# Shaping a minibinder against a GNAT acetyltransferase

A tryptophan in a loop marks one side of the site on this target, a putative GNAT family acetyltransferase from Hyphomicrobiales. The starting binder is a helical protein of 70 residues.

Target sequence: MITEPAAYAKHSPAGLTIDARLITFDDGEALRRRVLRPGNNAWRFPFSPSSDFFHMGAFIEHHLASVVSFLIEPSPDAFSHSGPNWRLRGMATEPGMQSHGIGGILLEEGVLEVSRRNGSIVWCYGRTTAGRFYRRHGFQPFGDVFDIPDAGLHSLLVRHIEPISFSGKYSRQARST

Starting binder: MSRLERLMLNADNFDADDWVELARRLRELRSDPEYIRKKLKGFTKEQLEILQSLSNHFGFDISYFIYPRR

Co-folded model of the target and the binder:
Amino acid sequence: MITEPAAYAKHSPAGLTIDARLITFDDGEALRRRVLRPGNNAWRFPFSPSSDFFHMGAFIEHHLASVVSFLIEPSPDAFSHSGPNWRLRGMATEPGMQSHGIGGILLEEGVLEVSRRNGSIVWCYGRTTAGRFYRRHGFQPFGDVFDIPDAGLHSLLVRHIEPISFSGKYSRQARST
Amino acid sequence: MSRLERLMLNADNFDADDWVELARRLRELRSDPEYIRKKLKGFTKEQLEILQSLSNHFGFDISYFIYPRR
């Protein structure tokens, strides 16, 4: 049984209280535009899922400070064999809040939600400048680094996860990590 | 609707990893050059330059689909 849907990492390293929860696509639109395409009021985050998806937001005192989206989408190459693959897209954190660990808390809550939905991996194309952040959160790079003009160096990043299930008598509830 | 066609619904709003996904999808379809040429027909020179850069990394020479031969 899942006794609490609460995030175990609701506090940033700086002691801020973070509320990370499911949100709608529209809830994150303004933050994404501000962070990812500043000055382009007509821009909309491109999101066209063909299957299950969700969005997560991290709030500080009722203000949305970070957003991320997850959708079922086959990963490139060898990882498409392990069942439900979830893609991480559109992570955006309010400028001035990026050093407070809010993105990491949101990412971990998002991965927990993927696990609750029986996902087996999370993958993304991530900027190499964020490589330490993603590695800290269990992502590993695969394949070559490549340059996207005007966006910088990127790589394929993959994190394996264990789904949480009520049906298993030998579930890992004895593990406290 | 194909995965390429679904991706291209947002072509005006692509972020960085949409370009990567497009390049990878085109590489998968490289045996059908007329389909690729048709899908790229409305792209600007700047957009095609982004794809050229990415296709080089993925071992796929997109110039055969973008530029007239000779």

That tryptophan is the target's W43. All structures and effects on binding here come from a model's predictions and scoring, not from measurement. Replacements are always in the binder, and each mutant is made from, and compared with, the best design so far.

## The outer positions and the acidic cluster

What comes of K39→Q, G42→K and I62→F, at binder positions with no steady target contact? The mutant is inferior by the score, and the model cannot place it with confidence. The contacts do not explain why.

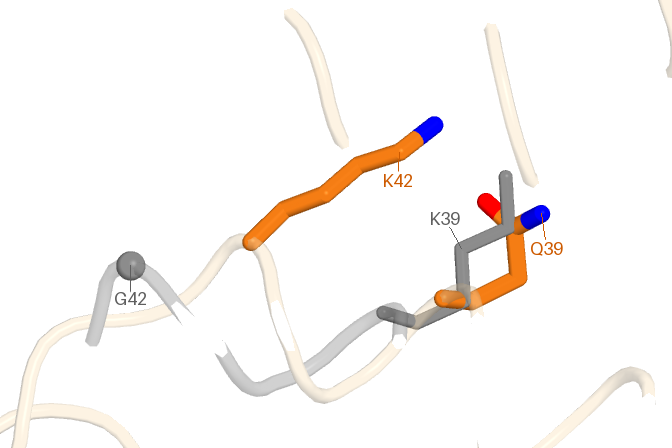
K39→Q and G42→K, with no target residue near enough to draw; close-ups show old side chains in gray, new ones in orange and target residues in blue. Only one of the repeated predictions is pictured each time, with dashes for its possible hydrogen bonds; the text counts only contacts that most of the models share.

In helix 2, D17 forms salt bridges with target R87 and R89 and rests on Y125. How does D17→N fare? By the score it is inferior, with no reliable pose. Asparagine keeps the size but drops the charge, so the arginines probably need an anion.

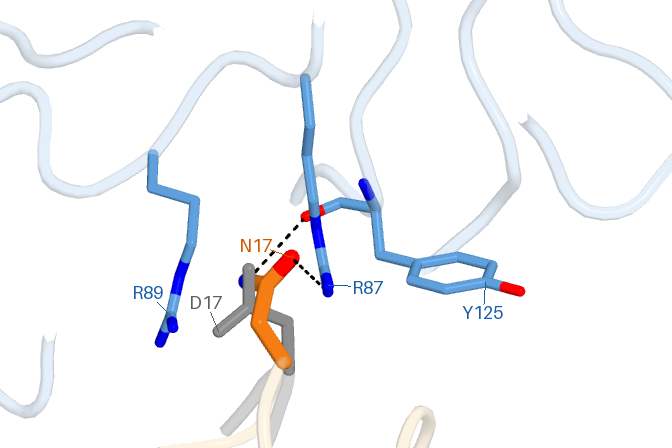
D17→N with target R87, R89 and Y125.

Neighboring D18 pairs with target R89 and lies against P46. What does D18→F do? It leaves the design far inferior, its placement uncertain. A phenyl ring cannot form the salt bridge and may crowd the spot.

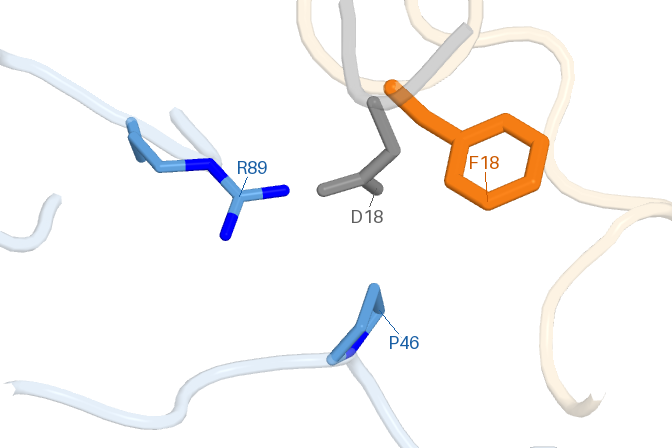
D18→F with target P46 and R89.

Loop residue D15 also pairs with target R89, while H57 in helix 4 leans on target F146. What if D15→E and H57→R accompany D18→N? The score rates this mutant far inferior, and no dependable pose emerges. Losing the charge at 18 is one possible cause among three.

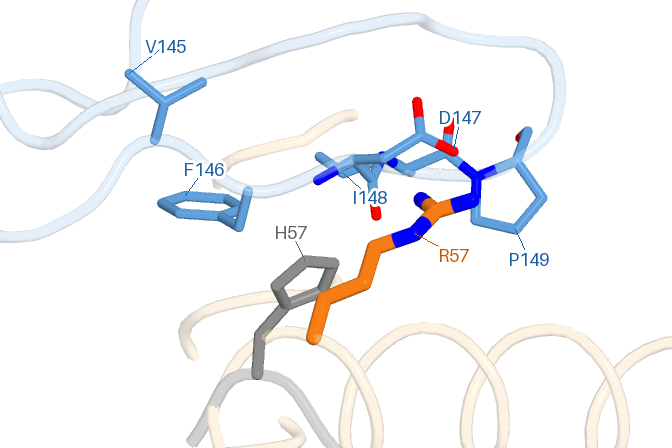
H57→R, laid onto the earlier design's pose, with target F146, D147 and I148.

R3 in helix 1 only grazes target E73 and P74. How does R3→W do alongside D15→Q and D18→E, at two partners of target R89? The result is inferior by the score, without a trustworthy pose. Keeping an acid at 18 is not enough here, though any of the replacements could be responsible.

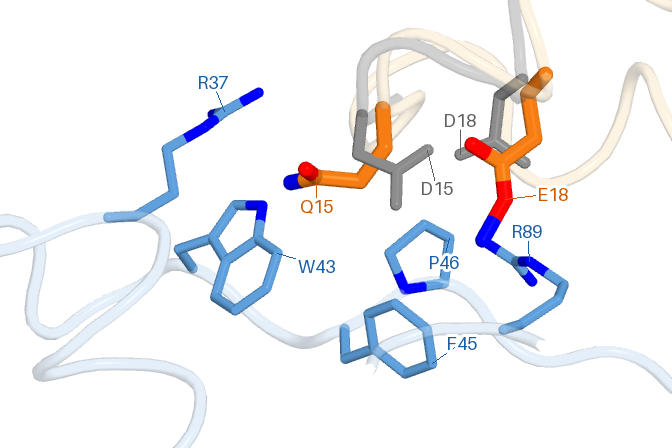
D15→Q and D18→E with target W43, P46 and R89.

A16 in helix 2 touches target I148, and I50 in helix 4 touches target P149. What follows from A16→Y and I50→F, with D18→Y at the R89 salt bridge? This mutant is far inferior and cannot be positioned reliably. Added bulk, the lost acid or both may account for it.

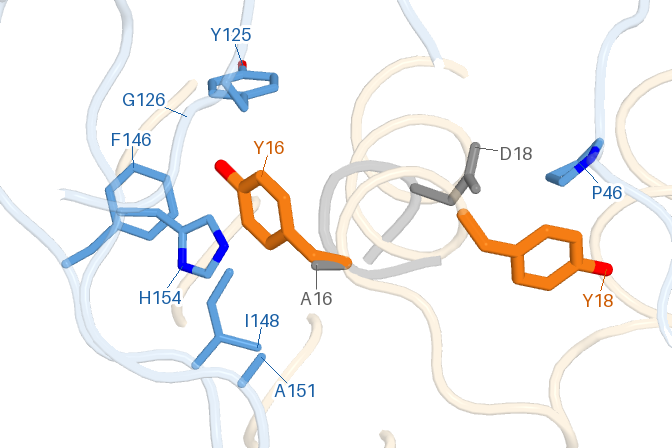
A16→Y and D18→Y with target P46, Y125, I148 and H154.

## Along helix 2

E21 sits near a like charge, target E73. What is the effect of E21→D? The mutant is far superior by the score and becomes the best design so far. D21 remains near E73 but gains a salt bridge with target R87, suggesting that the shorter side chain positions its charge better. D17 shifts too, packing against both arginines while losing its R89 bridge and Y125 contact.

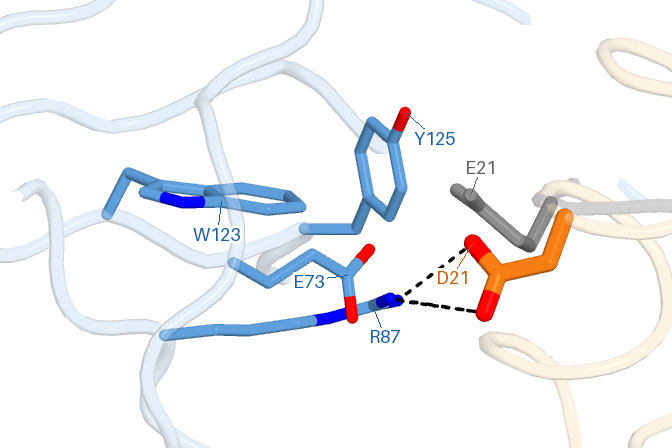
E21→D with target E73, R87 and Y125.

V20 nestles among target Y125, F146 and I148. What does V20→I change? The score is essentially level, so valine stays. Isoleucine meets the same residues, and this hydrophobic patch appears to accept either branched side chain.

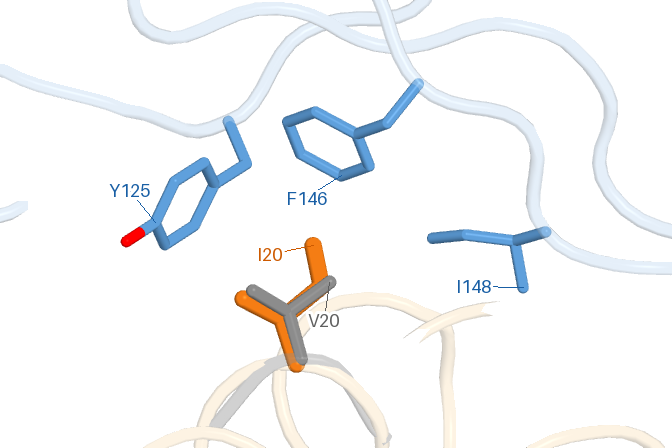
V20→I with target Y125, F146 and I148.

## Helix 1 and the following loop

In helix 1, R6 touches target S50, and N10 lies on P46 and hydrogen-bonds to S48. Binder loop residue F14 brushes target R37 and P46. How do R6→Y, N10→T and F14→W perform? Together they are far inferior by the score. Y6 reaches target S48 and the F47 backbone, and W14 meets P46 and the R37 backbone, but T10 has no steady partner. New contacts evidently need not mean stronger predicted binding, and no single cause stands out.

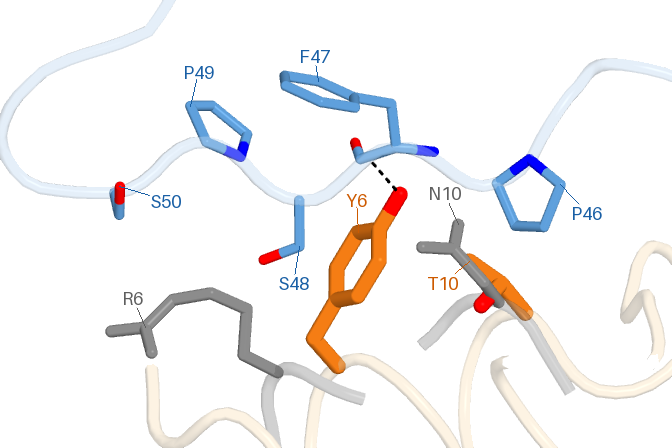
R6→Y and N10→T with target P46, F47, S48 and S50.

What about R6→W beside target S50, D15→L at its R89 salt bridge, and V20→I on the hydrophobic patch? The score finds the combination superior, and all three are carried forward. W6 spreads over target P46, F47 and S48, L15 settles against L36, W43 and F45, and I20 keeps valine's partners. D17 also regains its bridge to target R89. Since V20→I alone was neutral, the new packing at 6 or 15 is the likelier source.

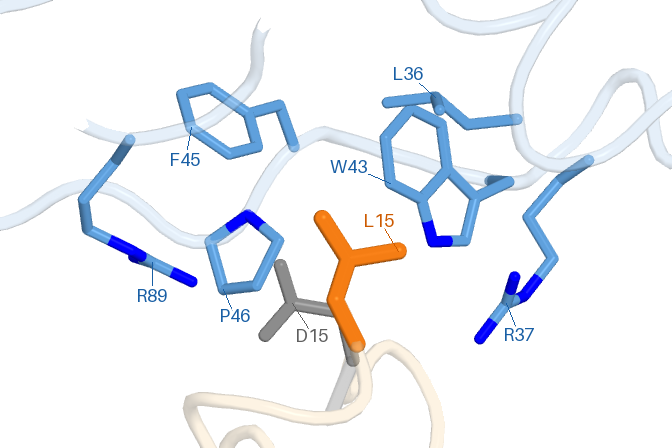
D15→L with target L36, W43, F45 and R89.

## The face formed by helices 2 and 4

D18 still pairs with target R89, while I20 and helix 4's L54 share target F146 and I148. What happens with D18→S, I20→A and L54→D? The mutant is far inferior, and the model settles on no firm pose. It plausibly suffers from losing a salt bridge, shrinking a hydrophobic contact and putting charge against a nonpolar surface.

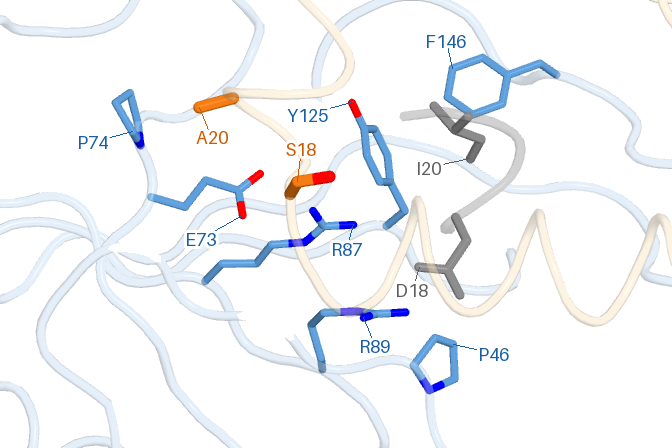
I20→A and D18→S, laid onto the earlier design's pose, with target R89, Y125 and F146.

R24 in helix 2 now touches target P76 and pairs with D77. How does R24→K fare with I20→R and L54→Q on the hydrophobic patch? By the score the design is far inferior, its position unresolved. Lysine preserves the charge at 24, so polar groups at 20 and 54 are the more likely, though unproven, cause.

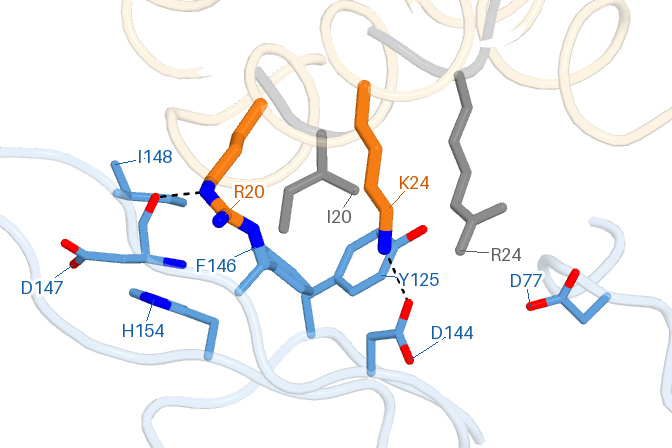
I20→R and R24→K with target D77, Y125, F146 and I148.

## Around the target's W43

W6 covers target P46 to S48, and helix 1's N13 touches W43 and P46, with a backbone hydrogen bond to W43. What results from W6→N and N13→W, plus R24→N at the D77 salt bridge? The score ranks the mutant far inferior. N6 has no lasting contact, W13 keeps the backbone bond and touches target W43 and R44, and N24 hydrogen-bonds to target Y125. The lost packing at 6 or salt bridge at 24 may matter.

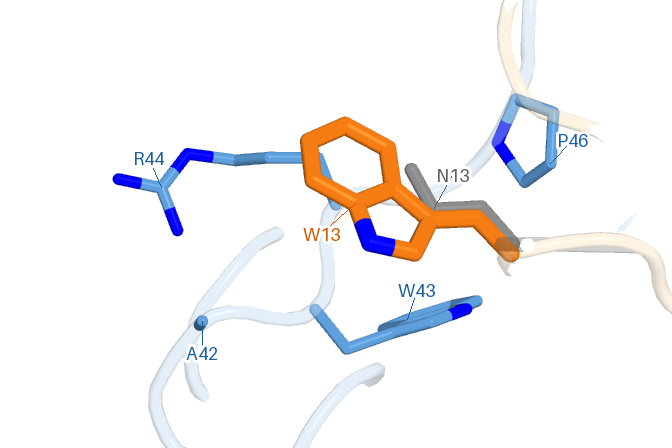
N13→W with target W43, R44 and P46.

R3 lies near target R87, W6 on P46 to S48, and L15 against L36, W43 and F45. Where do R3→E, W6→Y and L15→R lead? They give a far inferior score. E3 touches target S48, and Y6 retains only P46. R15 keeps L36 but leaves the target's aromatic rings and approaches R127, where repulsion may contribute.

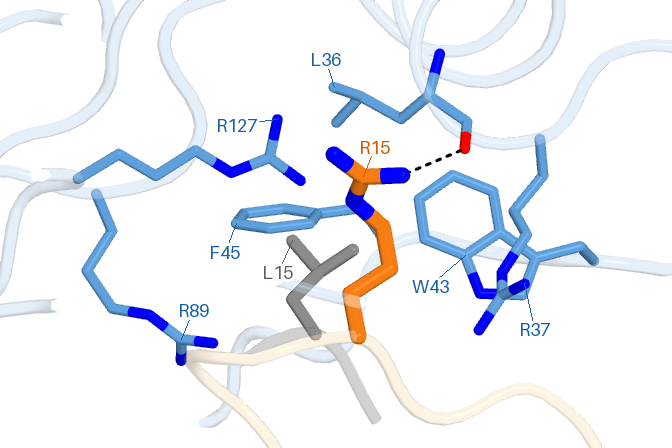
L15→R with target L36, W43, F45 and R127.

What does L15→E alone do to the contacts with target L36, W43 and F45? The mutant is neither superior nor inferior by the score, and leucine stays. Glutamate keeps all three and adds a salt bridge with target R37, which may offset the cost of placing a charge among nonpolar groups.

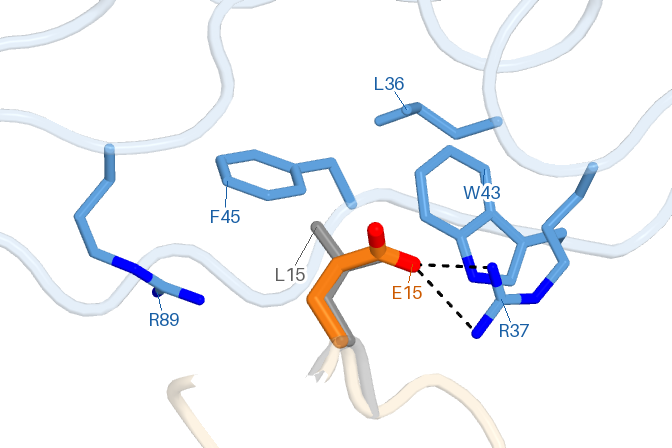
L15→E with target L36, R37, W43 and F45.

N13 sits on target W43 and P46, A16 now touches target H154, and K41 in helix 3 has no steady partner. How do N13→D, A16→D and K41→A turn out? This mutant is superior by the score, and all three are kept. D13 holds on to target W43, and A41 stays clear of the interface. D16 forms a salt bridge with target R127, hydrogen-bonds to H154 and touches I148, making it a plausible contributor, although it was not tested alone.

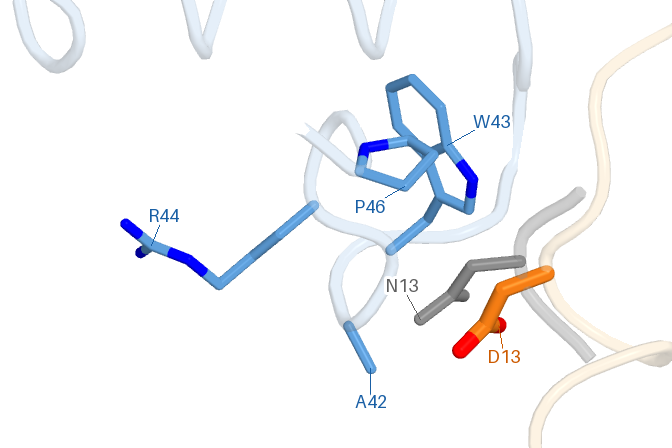
N13→D with target W43, R44 and P46.

## The whole interface

The best design overall carries R6→W, N13→D, D15→L, A16→D, V20→I, E21→D and K41→A. It is far superior to the start by the score, and its interface is predicted with confidence.

Final binder: MSRLEWLMLNADDFLDDDWIDLARRLRELRSDPEYIRKKLAGFTKEQLEILQSLSNHFGFDISYFIYPRR

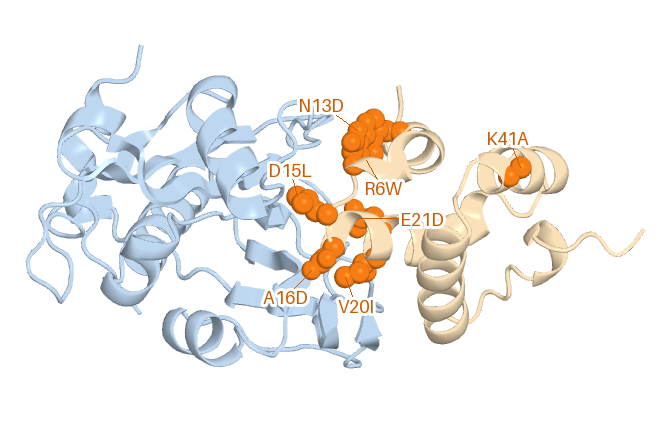
The final complex, with the target pale blue, the binder pale orange and side chains that differ from the start as orange spheres.

The predictions favor aspartates along binder helix 2 facing the target's arginines: D17 with R87 and R89, D18 with R89, D21 with R87 and, less certainly, D16 with R127. Single replacements support 17, 18 and 21, and every mutant lacking D18 is inferior.

They also favor valine or isoleucine at binder position 20 and leucine at 54, against the target's Y125, F146 and I148 patch. Near target W43, leucine and glutamate serve about equally at 15, and tryptophan at 6 on target P46 is favored as part of a combination.

The changes to avoid are removing the charge at 17, replacing D18 and lengthening D21 to glutamate. Evidence from combined replacements also argues against polar side chains at 20 and 54 and arginine at 15.